Mutating a minibinder against a DUF1828 domain-containing protein

The target is the DUF1828 domain-containing protein from Agrilactobacillus fermenti.

Target sequence: MKTVTNRRNSLGRLQHEYQKVDPQMFAFDVDTAICTLRSHQTIYLSLSGRRASLTDAGYTLSSFEYSMFDETQKQLLTEVLNQTGVEMDPDYEFHKDTQLDEIDQELENMAIVIRMVKQIQYHNDH

Starting binder sequence: SLELPKNTKIPHLSTHKDEDGRSFLRLLFSDADDDSGEYKYALDIYQDGDDMFARKYTREEFEQ

The two are predicted to dock like this:
Amino acid sequence: MKTVTNRRNSLGRLQHEYQKVDPQMFAFDVDTAICTLRSHQTIYLSLSGRRASLTDAGYTLSSFEYSMFDETQKQLLTEVLNQTGVEMDPDYEFHKDTQLDEIDQELENMAIVIRMVKQIQYHNDH
Amino acid sequence: SLELPKNTKIPHLSTHKDEDGRSFLRLLFSDADDDSGEYKYALDIYQDGDDMFARKYTREEFEQ
Repeated sequence: MKTVTNRRNSLGRLQHEYQKVDPQMFAFDVDTAICTLRSHQTIYLSLSGRRASLTDAGYTLSSFEYSMFDETQKQLLTEVLNQTGVEMDPDYEFHKDTQLDEIDQELENMAIVIRMVKQIQYHNDH
Repeated sequence: SLELPKNTKIPHLSTHKDEDGRSFLRLLFSDADDDSGEYKYALDIYQDGDDMFARKYTREEFEQ
């Protein structure tokens, strides 16, 4: 599918044709396949004012699963969080506040973290 | 104001810049029962100050 360019040539005309909207949340699946294992994760995008945020809503990693990570695995998770800038809250929700023009990059960062977690989970399940 | 679907499946999302260099988010939607993989409409979303603005495009509008 080709990206459609805006046919308008001025900000005024663009603003005239756009309608104001309230804050919104959208859900979509991100491909988090690891090796030969198919995997997807629902990610929620919230848009409000100047802000955008991404979250997995805590559906990737439970506190019980995290408690089963060994020290090396916990260190790997911490390192990937630091490298990507993705945040993990105390309930193991992965999230990131971002800007509208950075959403594509931050979705990739989220996918990197989630794939690391799923690799660890897969390893631990045998 | 334009009412947008809440918590609706988004088969594709991408960021773009307009002719003036302003970024906007394009969300592509398909019908829930459509297995073709083709989108039916798009929403272009801009953020300006504390407000958001959106316009809905049908697939036919893109062909003009």

Every structure and binding effect described here is a computed prediction, and nothing has been measured.

1. We begin with the binder mutations M52→R/F53→M/A54→L. M52 rests against the target's V21, P23, L47 and S48, F53 against its Y18, Q19 and K20, and A54 pairs backbones with its Q19. The set is predicted to impair binding severely, leaving no reliable placement for the binder. Putting a charge among hydrophobic side chains is one plausible cause.

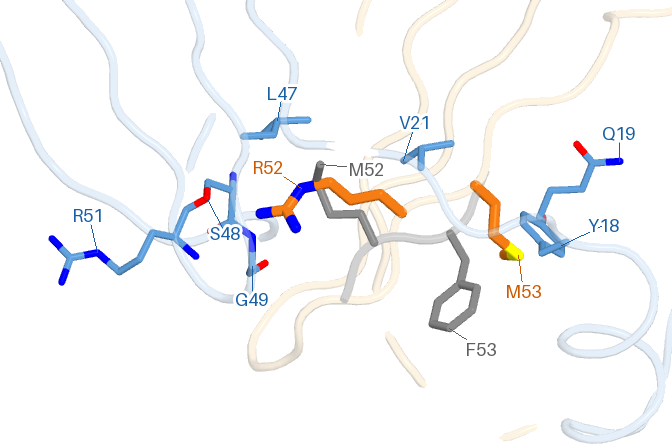
Binder M52→R/F53→M overlaid on the earlier pose near target Y18, V21 and L47, with old side chains gray, new ones orange and target residues blue. The close-ups each come from a single predicted structure, whose polar contacts are dashed; only those that persist from model to model count as bonds in the text.

2. Again from the start, we have S1→L/S23→P/Q47→Y. S1 grazes target Q19 and K20, S23 touches target D101, and Q47 hydrogen-bonds to the backbone of target G49 and R51. Predicted binding is greatly impaired, and the new contacts are uncertain. Tyrosine may not fit where glutamine made those bonds, though its effect is not isolated.

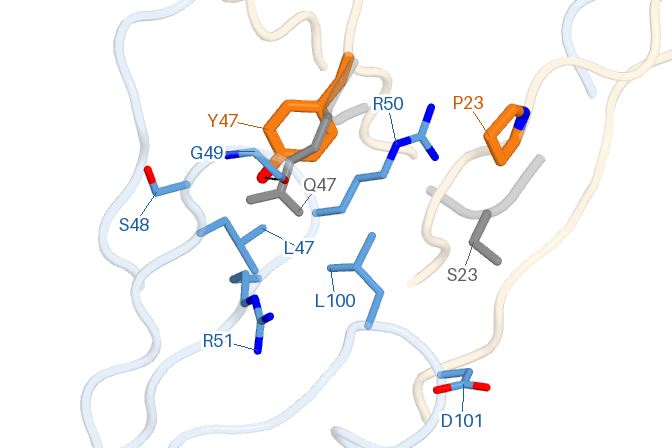
Binder Q47→Y/S23→P near target G49, R50, R51 and D101.

3. Next comes I10→N/D44→S/E61→K. I10 lies against target F26 and F28 and pairs backbones with target A27, D44 skims target Y18, and E61 has no lasting contact. Predicted binding is essentially unchanged, so we keep the starting design. N10 lets go, but the binder shifts, bringing its P11 to target F28, D48 to target L11 and D50 to target R50. These gains may offset the losses.

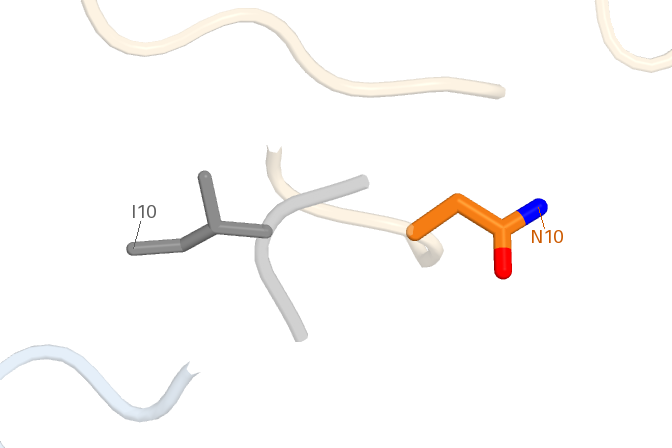
Binder I10→N, with the old binder overlaid on the new pose and no target residue near enough to draw.

4. L2→I alters a loop leucine that touches target Q19 and V21 and hydrogen-bonds through its backbone to target Q19 and K20. The prediction is about the same, and the mutation is not kept. Isoleucine preserves the packing without those bonds, suggesting that a similar aliphatic side chain suffices.

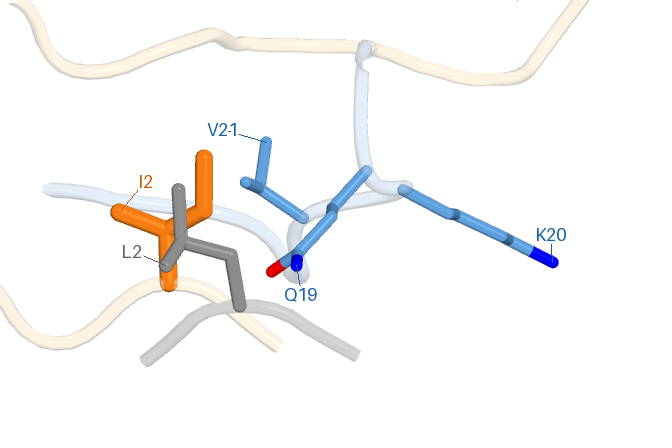
Binder L2→I beside target Q19, K20 and V21.

5. L2→Y/K6→L/Y39→I changes that leucine again, along with K6, which brushes target Q24 and M25, and Y39, which has no regular partner. This design is predicted to impair binding and yields no dependable complex. The larger ring at position 2 could be responsible, but so could either companion.

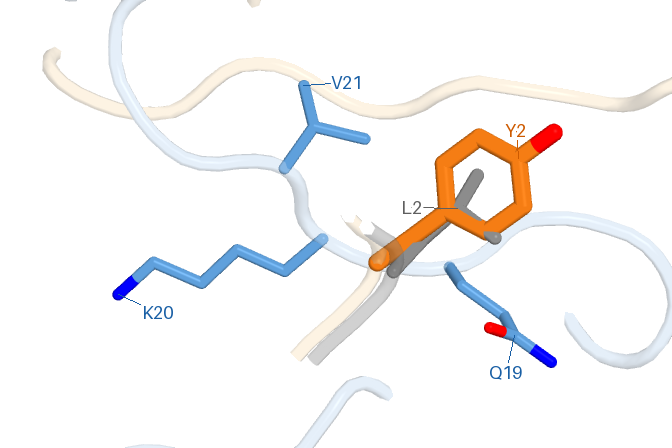
Binder L2→Y beside target Q19, K20 and V21.

6. In D18→L/D50→N/M52→N, the aspartates make only glancing contact, D18 with target L14 and D50 with target G49 and R50, while M52 sits against target V21 and L47. Binding is predicted to be impaired, with the binder's position unresolved. A short, polar asparagine probably covers that hydrophobic patch poorly.

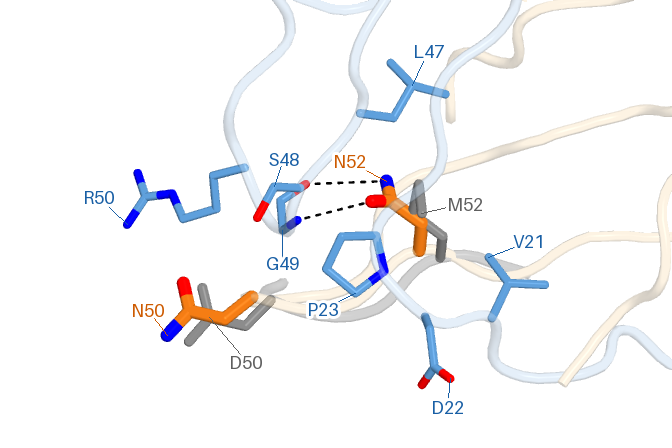
Binder M52→N/D50→N near target V21, L47 and R50.

7. L13→V/Y46→S/M52→A shortens three side chains: L13 on target F28, I103 and L107, Y46 on target Y18, and M52 on the patch we just saw. The predicted impairment is large, and no trustworthy pose emerges. Removing nonpolar surface at three sites together is the likely cost.

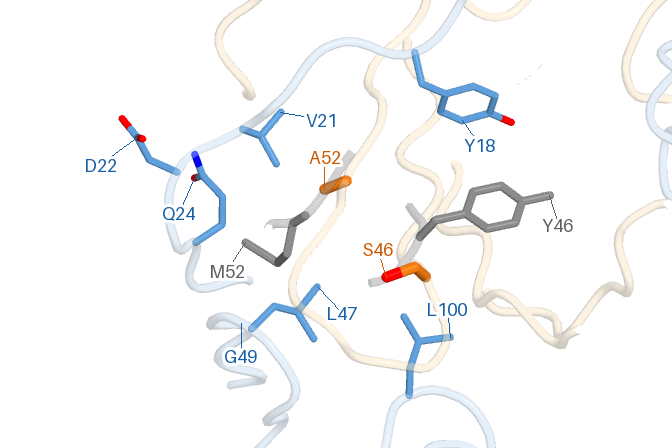
Binder M52→A/Y46→S overlaid on the earlier pose near target Y18, V21 and L47.

8. Now consider D50→E/M52→F/F53→V. D50 hardly reaches target G49 and R50, M52 covers target V21 and L47, and F53 lies along target Y18 to K20. This combination is predicted to improve binding and becomes the best design so far. In a shifted pose, E50 forms a salt bridge and a backbone hydrogen bond with target R50. F52 retains target V21 and L47 and adds G49 through A52 and L100, while V53 still meets target Y18 and Q19. The longer acid and the broad ring may both help, outweighing contacts lost by binder Q47.

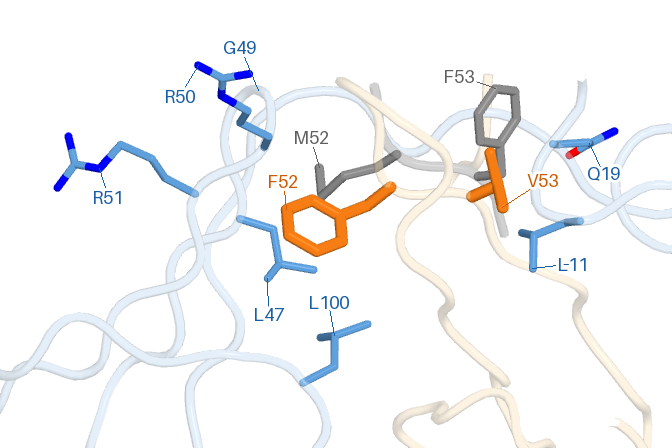
Binder M52→F/F53→V near target Q19, L47, R50 and L100.

9. On that new background, L2→Q replaces a leucine whose steady contact is now a backbone bond to target K20. The mutation is predicted to impair binding. Q2 only grazes target K20 and D22, so a polar side chain may hold this end of the binder less well.

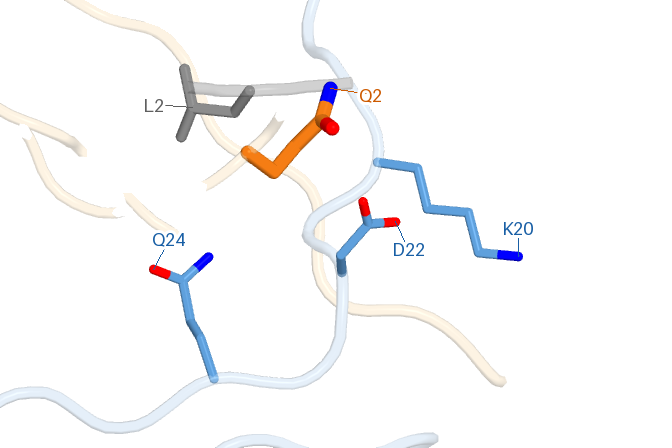
Binder L2→Q near target K20, D22 and Q24, with the old binder overlaid on the new pose.

10. L4→I/D48→S/A54→K involves L4, which leans on target F26, D48, which has no stable contact, and A54, which pairs with the backbone of target Q19. Predicted binding is badly impaired, and the binder cannot be placed reliably. As in the first design, a bigger residue at position 54 may disturb strand pairing, though neither design tests this alone.

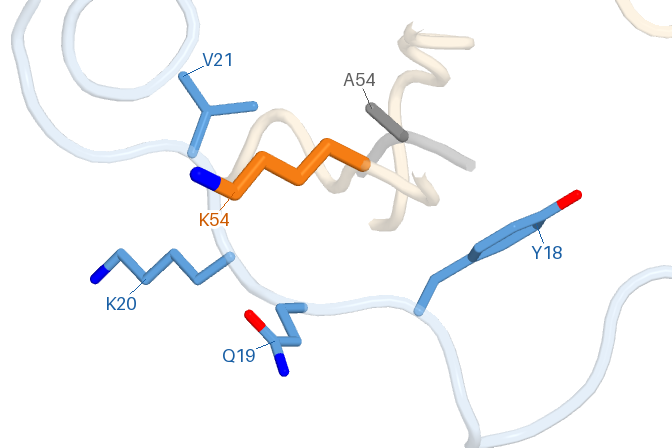
Binder A54→K beside target Y18, Q19, K20 and V21.

11. P11→L replaces a proline in the binder's first strand that has no persistent target contact. It is predicted to improve binding, and we carry it forward. L11 has no steady partner either, and binder L13 and Q47 each lose an interaction, so contacts do not explain the gain. Perhaps restoring a backbone NH steadies the strand.

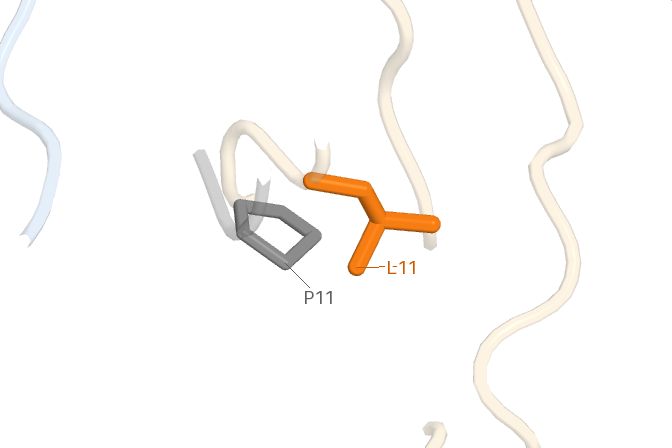
Binder P11→L, with no target residue near enough to draw.

12. With N7→Y/S23→P/Y46→H, we change N7, now free of steady contacts, S23 on target D101, and Y46 on target Y18. Predicted binding improves, making this the best design so far. Y7 stays unengaged, while P23 adds target L100 and H46 adds target L14. The backbone of binder L2 also gains bonds to target D22 and Q24. Together these may outweigh a new closeness between binder E3 and the similarly charged target D22.

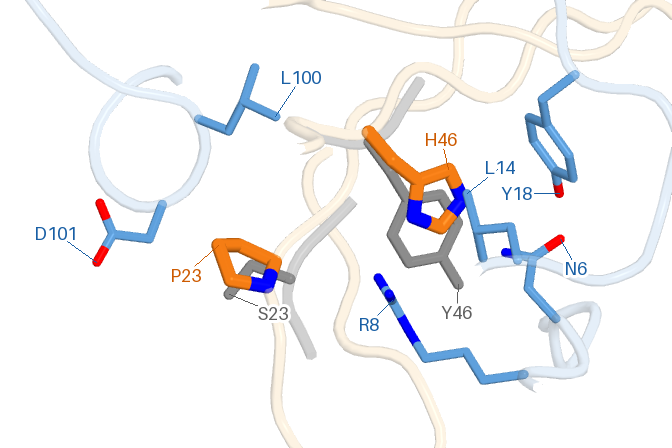
Binder Y46→H/S23→P near target L14, Y18, L100 and D101.

13. S1→E replaces a serine that now hydrogen-bonds to target D22. The result is a predicted impairment of binding. E1 puts a negative charge beside that aspartate, and binder L2 loses its backbone bonds to target K20, D22 and Q24, although it gains one to Q19. Repulsion probably displaces the terminus.

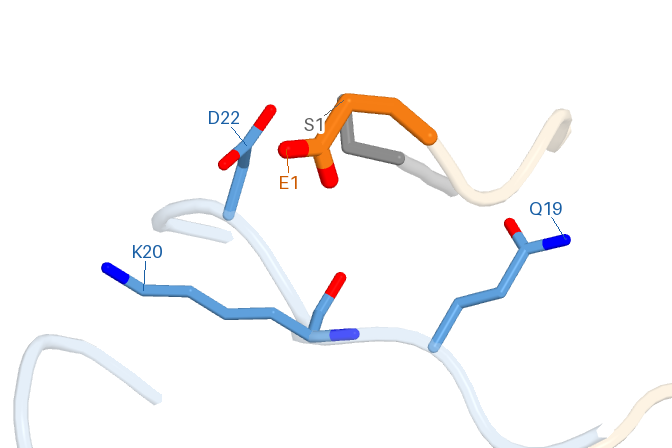
Binder S1→E near target Q19, K20 and D22.

14. L28→P changes a leucine in the binder's second strand that touches target M1. It is predicted to impair binding sharply. That contact disappears, and the distant binder residues L2 and L4 lose interactions too. Proline may distort the sheet at this position, even though position 23 accommodates it.

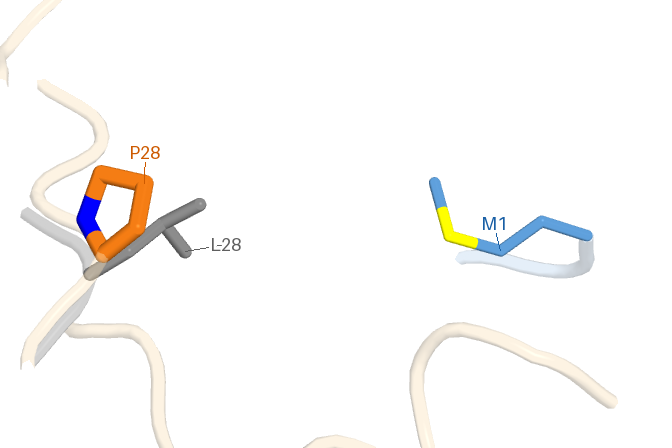
Binder L28→P beside target M1.

15. In S1→E/F29→L/H46→Y, S1 starts out bonded to target D22, F29 has no consistent target contact, and H46 touches target L14 and Y18. Here the predicted impairment is severe. E1 merely brushes target Q19, L29 remains unengaged, and Y46 trades target L14 for L11. Binder L2 again loses backbone bonds. Since S1→E alone costs less, the other mutations probably add to the damage.

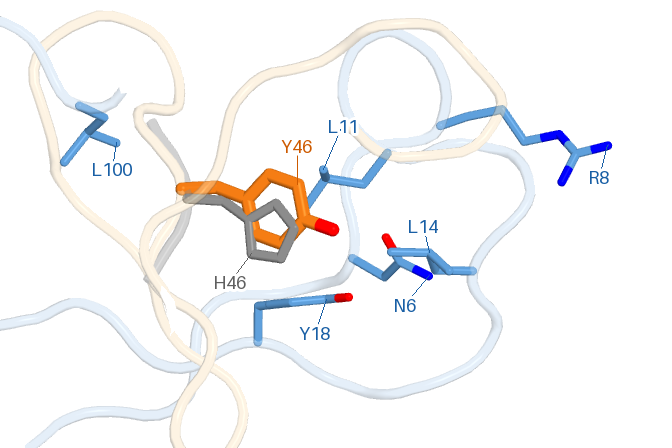
Binder H46→Y near target L11, L14 and Y18.

16. H16→L/E50→Y/F52→M alters H16, in faint contact with target T3, E50, salt-bridged to target R50, and F52, nestled among target V21, L47 and L100. The set is predicted to impair binding greatly, with no credible pose. Methionine served in the starting design, so the cause may be its combination with the loss of the acid or the histidine.

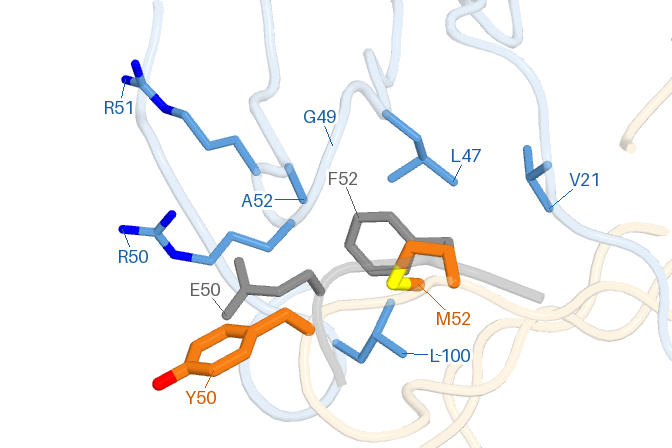
Binder F52→M/E50→Y overlaid on the earlier pose near target V21, L47, R50 and L100.

The best design overall is design 12, which carries N7→Y/P11→L/S23→P/Y46→H/D50→E/M52→F/F53→V. It is predicted to bind far better than the start, and its interface is modelled with confidence.

Final binder sequence: SLELPKYTKILHLSTHKDEDGRPFLRLLFSDADDDSGEYKYALDIHQDGEDFVARKYTREEFEQ

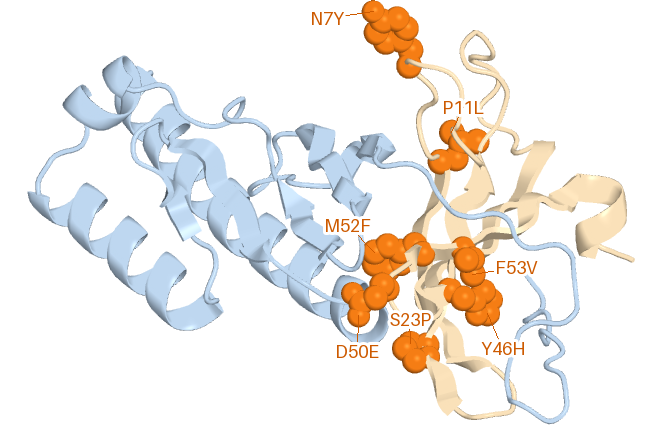
The final complex, with the target pale blue, the binder pale orange and side chains that differ from the start as orange spheres.

So what does this target want? The predictions favor a binder strand that pairs with the backbone of target Q19 and V21 through positions 54 and 52. They favor a large hydrophobic residue at 52, with phenylalanine reaching target V21, L47 and L100, and a small one at 54. Valine suffices at 53, and acids at 50 and 51 complement target R50 and K20. Histidine at 46 suits target L14 and Y18, and proline at 23 fits against target L100 and D101. These preferences rest on grouped mutations and modelled contacts, so individual credit is uncertain.

Around that strand, binder L4, I10, L13, L27 and I45 provide aliphatic cover for target F26 and F28. Single mutations favor serine over glutamate at position 1, leucine or isoleucine at 2, and leucine over proline at both 11 and 28. The predictions argue against glutamine at 2 and an acid at 1 facing target D22, and more tentatively against bulk at 54 or a small, polar or charged side chain at 52.